Minibinder variants against AhpD

The target was alkyl hydroperoxide reductase AhpD from Anaeromyxobacter sp.

Target sequence: MATLDAIREALPEPARDIKLNLQAVLQPGTLTPAQRWGVAVATAAAARNERLLAAVLADARAEVEPAVVEDALAAAAVMAMNNVYYRFRHMVGKASYAEKPARLRMNRLVKPAASKVDFELFALAVSAVNGCETCVRSHEQVVVAGGLSEDQVHEAVRIAAVLHAAAVSLELAGYAAVPSAAAAAG

Starting binder sequence: MTKIKKLKLQFRQLAKKHKKEGNYLKAEFTKYHYSLVFPYDDDDEDNEDDIEMAEYLLGFFAQ

Structure prediction before any mutation:
């Protein structure tokens, strides 16, 4: 069964901190439910672990409208493309590349199903997972100008960090069982 | 001139203004979002979604 409870139970002992953080980070805080679960869905998708995504989706769908989930998945998809493209432009740093039209369709970003500012927040969180500096800076500026506080942005990034780590941690199961020093000696 | 063509010009002029004033990060943010909203330079046809998003973003970057 794909639930976050099952994910936490699957995390091995070396990932105990991640197990505890996964429980804590999705509790109510400064974000609205749409923002919290939208960030969780978007970043679980960006982390590319099917089991984690299935669990996050199951819990999110009980808490938020379908439009929020759709926007979160769209943000993960569009930003997977954009984080490659815009990181390239930043890394090379040549004005000639920056002057070129992208010629990549980004329609969902222009017209999200739910909230423009929330979509920017999802894009920010996904960009943090994928490591696009220019994307993170640009989306954060719009999110804050659009009315979110730095505490809310910080909470979103904490969710992203924990979900990324949870995806990694699920891949560690089966490798984590290392005999104790007493067992190895005996 | 279409509304889209005028909005594209406004974005480009705003990015230049910020760069001239030494607001290099704001110029970068303006150019980044311009590229997201207007990824095709040969499509100036009016589109309600693009107009709405462009006006929304210009409100933030004009400050």

All structures here were computer models, and the effects on binding were predicted from them rather than measured.

The binder variant P39I/F60L underperformed the starting design in silico by a wide margin. P39 had formed backbone hydrogen bonds with target A102 and R103, while F60 had rested against target V142, A145 and G146. The variant could not be placed reliably on the target, so neither swap could be singled out. Both were dropped.

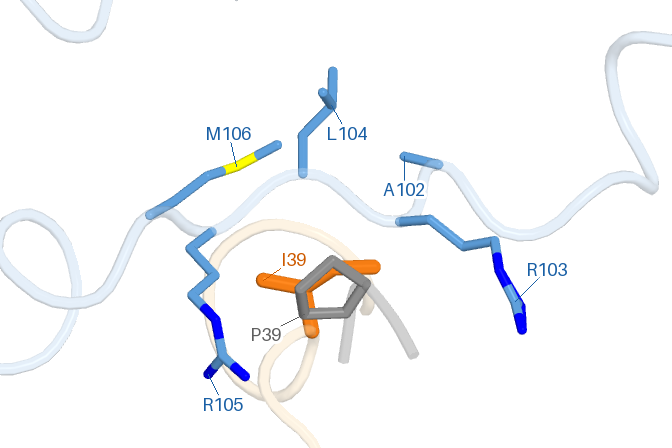
P39I near target A102 to M106, with the old side chain in gray, the new one in orange and target residues in blue. Only one of the repeated predictions is pictured each time, with dashes for its possible hydrogen bonds; a bond that most other predictions lack is treated as absent in the text.

D42L/M53W was strongly disfavored by the calculation and discarded. D42 had made a salt bridge with target R103, and M53 had lain against target V110 and K116. Lost charge or crowding by tryptophan may have been responsible, but there was no dependable model of the complex to tell.

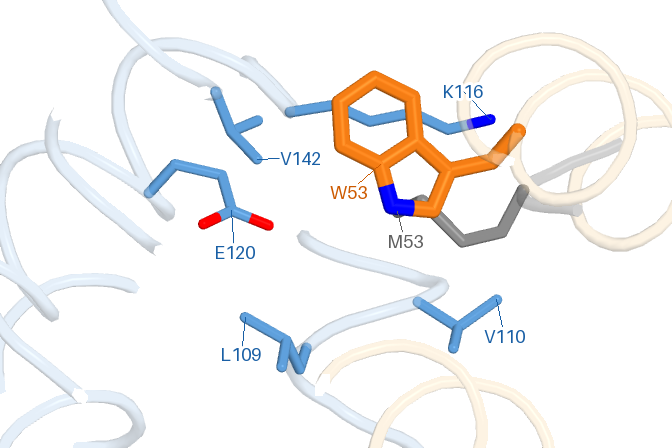
M53W with target L109, V110, K116, E120 and V142.

With D41E/Y56W, the modelled interaction got stronger, making this the best design so far. Y56 had reached only target K116, whereas the larger tryptophan ring also met V117, E120 and V142. E41 stayed against target P101 without the salt bridge that D41 had made to target R103. The broader ring was a plausible source of the gain, though this variant alone could not separate the swaps.

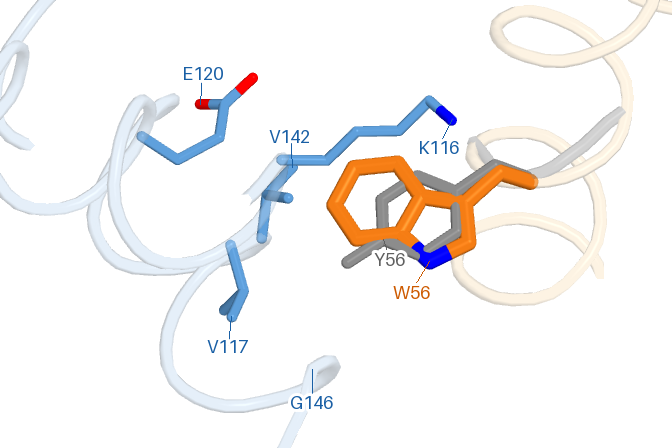
Y56W with target K116, V117, E120 and V142.

F60I left the predicted binding about the same and was not kept. Isoleucine still touched target A145 but gave up V142 and G146. New contacts, including binder H33 with target S138 and H139, may have compensated.

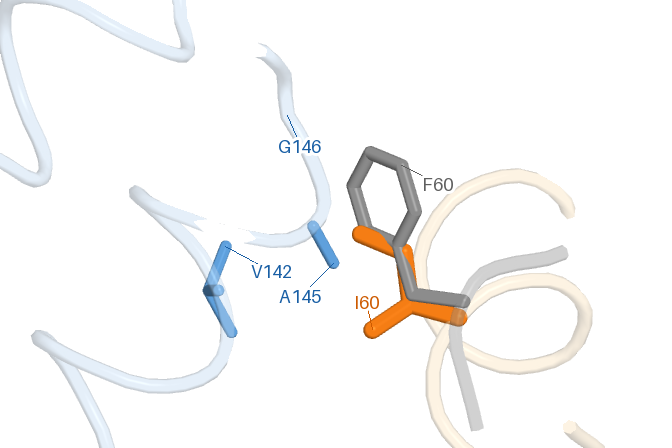
F60I beside target V142, A145 and G146.

The predicted effect of D50V was positive, and the swap was carried forward. Both aspartate and valine, in the binder's third helix, only grazed target V110, so the contacts did not explain the gain.

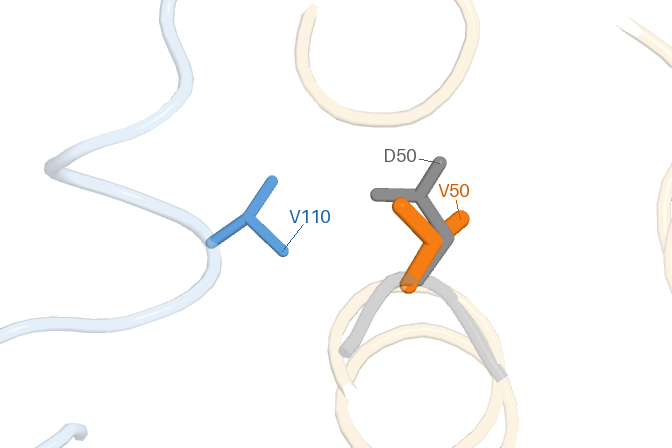
D50V near target V110.

F29Q slightly outperformed the best design so far in silico and replaced it. In the binder's second helix, phenylalanine had leaned on target R137, S138 and Q141. Glutamine stayed against the latter two and hydrogen-bonded to the R137 backbone, while binder L25 came into contact with that arginine. This polar patch seemed to have little need of an aromatic ring.

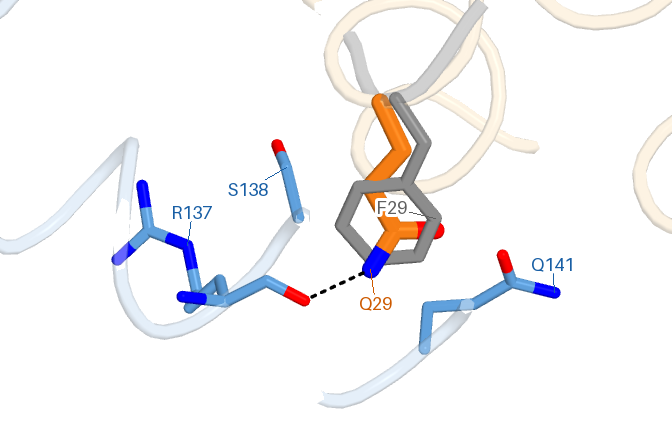
F29Q with target R137, S138 and Q141.

P39K weakened the modelled interaction and was set aside. Lysine preserved the backbone bonds to target A102 and R103 and also reached R105, M106 and N107. However, the neighboring binder residue Y40 lost its hydrogen bond to target R103 and its contact with L104 and R105, which suggested that the lysine gained ground at the tyrosine's expense.

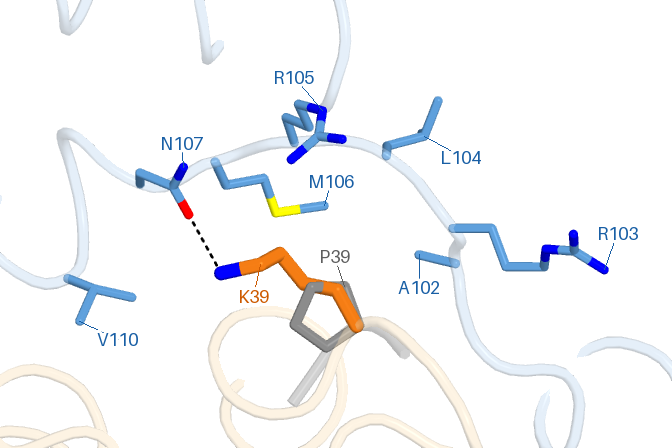
P39K alongside target A102 to N107.

The calculation disfavored D49Q, so aspartate stayed. Glutamine still touched target K111 but, being neutral, could not keep the salt bridge to it. The bridge from binder E52 to target K116 also disappeared, pointing to a role for negative charge opposite these lysines.

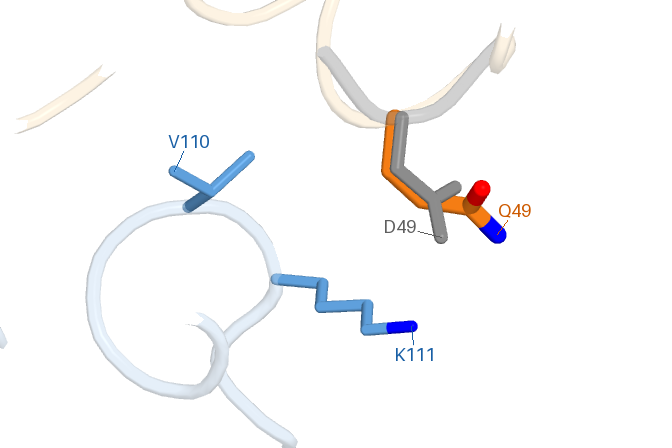
D49Q beside target V110 and K111.

P39D had a slightly negative predicted effect and was not adopted. Aspartate kept a backbone bond to target R103 and formed a salt bridge with target R89, but binder S35 lost its hydrogen bond to R89, and binder Y40 lost its own to R103. The new pairing apparently did not quite repay those losses.

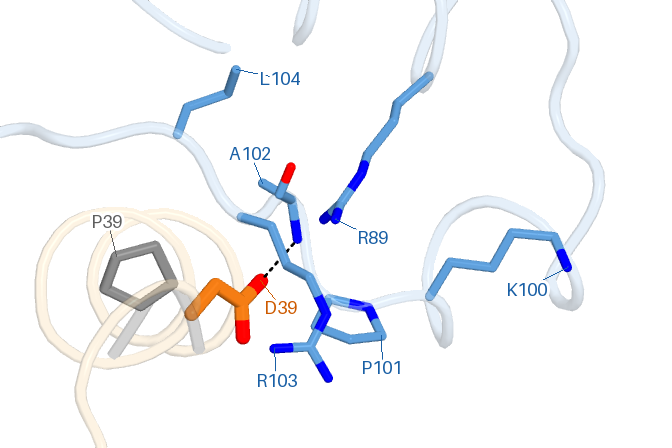
P39D with target R89, P101, A102 and R103.

E41Y/E52T underperformed in silico, and neither swap was retained. Tyrosine extended the loop's contact from target P101 to E99 and K100, hydrogen-bonding to the E99 backbone. The short, neutral threonine hardly reached target K116, with which E52 had formed a salt bridge. That loss was a possible cause, but the swaps were not tested separately.

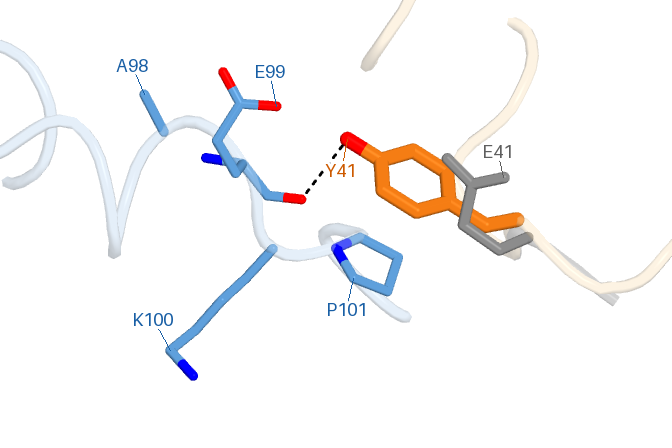
E41Y near target A98 to P101.

W56L made essentially no difference to the prediction, and tryptophan remained. Leucine touched target K116 but fell short of V117, E120 and V142, while contacts along the binder's second helix were both gained and lost. The wide reach of tryptophan therefore did not appear indispensable.

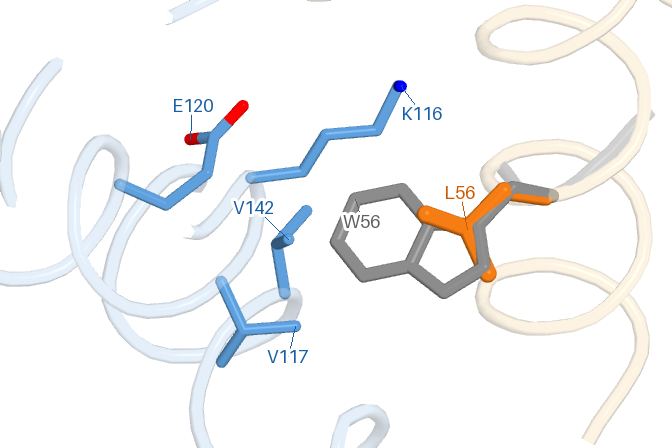
W56L with target K116, V117, E120 and V142.

F60I, now on a design carrying V50 and Q29, made the modelled interaction weaker and was rejected. Isoleucine met target V142 and A145 but not G146, and binder L36 lost touch with target L109. Since the same swap had been neutral earlier, its cost seemed to depend on the surrounding sequence.

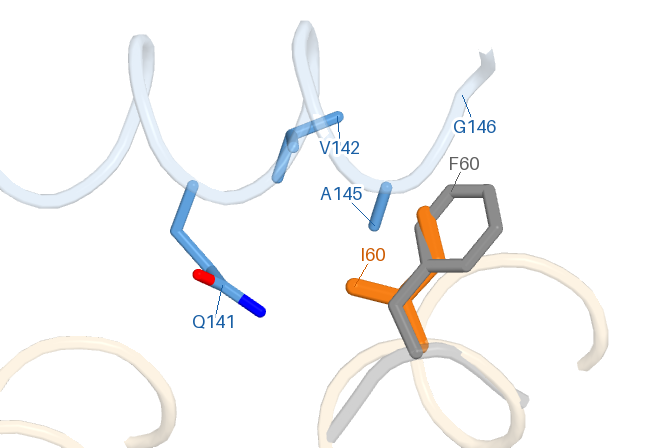
F60I with target Q141, V142, A145 and G146.

H33F/Y40E came out about level with the best design so far in the calculation and was not taken forward. Phenylalanine occupied histidine's place against target S138, H139 and V142, touching E120 without the former hydrogen bond. E40 exchanged tyrosine's contact with target L104 and R105 for a salt bridge to R103. Each swap may have been harmless, or their effects may have cancelled.

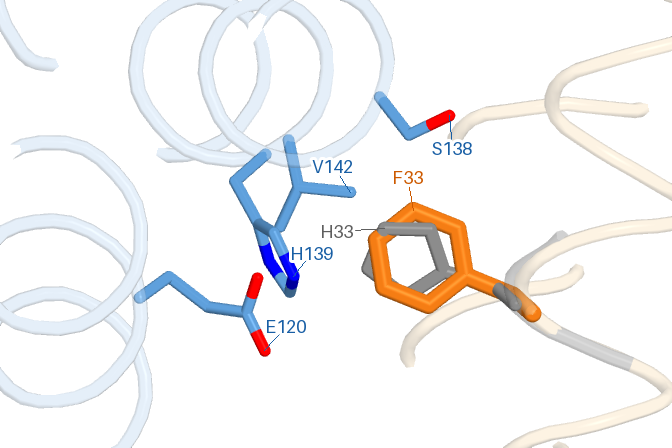
H33F among target E120, S138, H139 and V142.

For Y32Q/H33R the predicted effect was negative, and the pair was dropped. Y32 had nestled among target Y86, C135, S138 and H139, hydrogen-bonding to H139. Glutamine kept only Y86 of these and bonded to target T134. R33 made a salt bridge with target E120 and hydrogen bonds to S138 and H139, but no longer touched V142. The added polar bonds appeared to be a poor substitute for closely fitted rings.

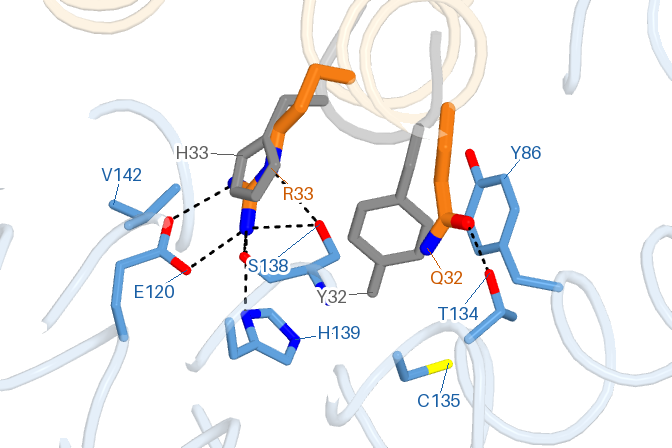
Y32Q/H33R with target Y86, E120, T134, S138 and H139.

The modelled interaction became much weaker with W56M/F60L, which was discarded. M56 retained only target K116 and L60 only target A145, so both withdrew from target V142. Replacing either ring alone had sometimes been tolerated. Losing both may have left this hydrophobic spot too exposed, although these particular swaps were not tried singly.

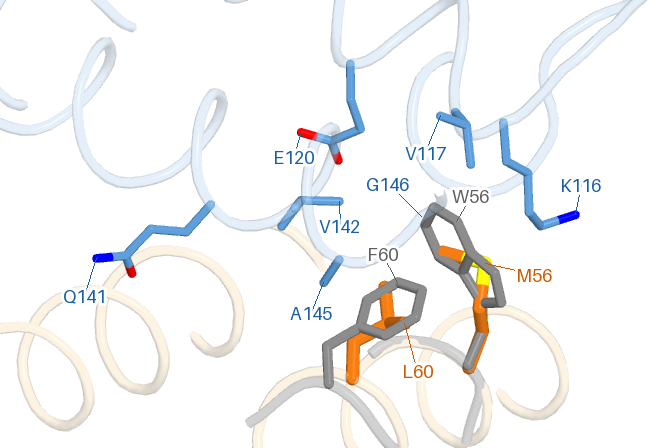
W56M/F60L with target K116, V117, E120, V142 and A145.

W56Y, a return to the starting residue, was disfavored by the calculation, and W56 stayed. Tyrosine touched only target K116, losing V117, E120 and V142. This supported a role for tryptophan in the earlier D41E/Y56W gain. Leucine had lost the same contacts without penalty, however, so reach alone did not explain the result.

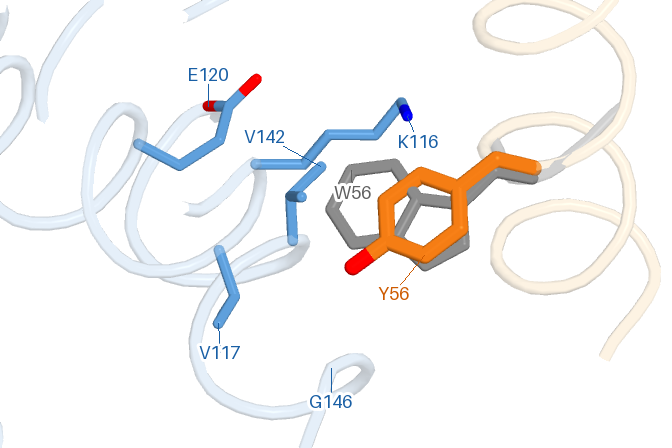
W56Y with target K116, V117, E120 and V142.

Q29A/I51V outperformed the best design so far in silico, and both swaps were kept. Alanine remained against target S138 and Q141 without glutamine's hydrogen bond to the R137 backbone, and binder E28 settled against target T134. Neither residue at binder position 51 had a lasting contact with the target. A small residue at 29 may have helped the helix seat, but an indirect effect of V51 was also possible.

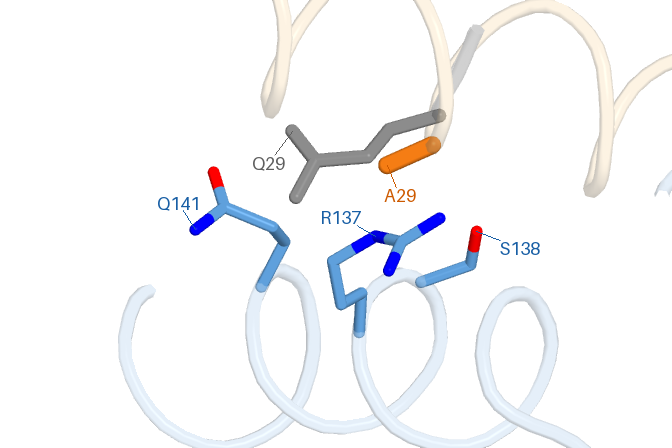
Q29A with target R137, S138 and Q141.

Y40D/F60I was slightly disfavored by the calculation and was not kept. Aspartate gave up tyrosine's contact with target R103, L104 and R105 and only brushed P101, while isoleucine again missed target G146. Either loss could have accounted for the small decline.

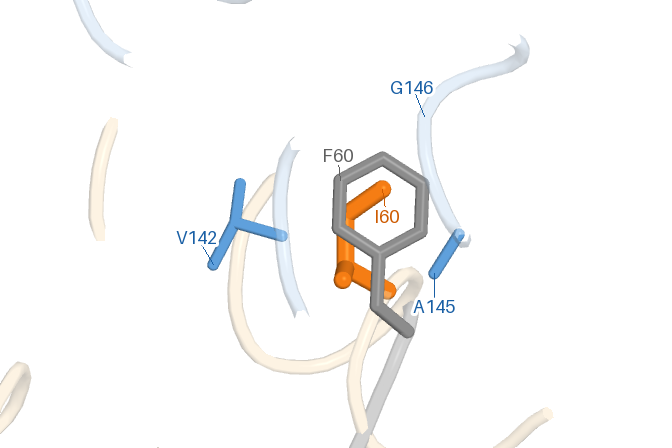
F60I beside target V142, A145 and G146.

The best design overall was F29A/D41E/D50V/I51V/Y56W relative to the start. It far outperformed the starting design in silico, and its interface was modelled with confidence.

Final binder sequence: MTKIKKLKLQFRQLAKKHKKEGNYLKAEATKYHYSLVFPYEDDDEDNEDVVEMAEWLLGFFAQ

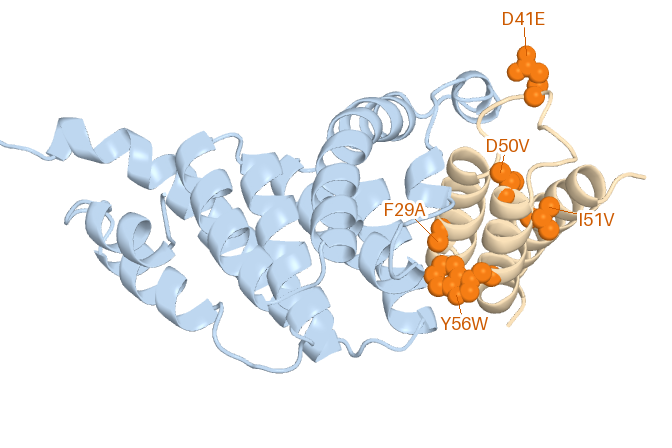
The final complex, with the target in pale blue, the binder in pale orange and the side chains that differ from the start as orange spheres.

Taken together, the predictions favored a binder that engaged AhpD through its second and third helices and the loop between them. On the second helix, they favored rings at binder positions 32 and 33, facing target Y86, E120, S138 and H139, and a smaller residue than phenylalanine at 29. Binder E28, S35 and L36 also made contacts but were never varied. In the loop, the preference was for proline at 39, its backbone paired with target A102 and R103. Binder Y40 lay along target R103 to R105, although glutamate was tolerated there alongside H33F.

On the third helix, the predictions favored acidic residues at binder positions 49 and probably 52, opposite target K111 and K116, and valine over aspartate at 50. They also favored hydrophobic cover around target V142, with tryptophan at binder 56 (leucine did about as well) and phenylalanine at 60. The changes they argued against were replacing P39, neutralizing D49, putting flexible polar residues at both 32 and 33, combining D42L with M53W, and removing the rings at 56 and 60 together.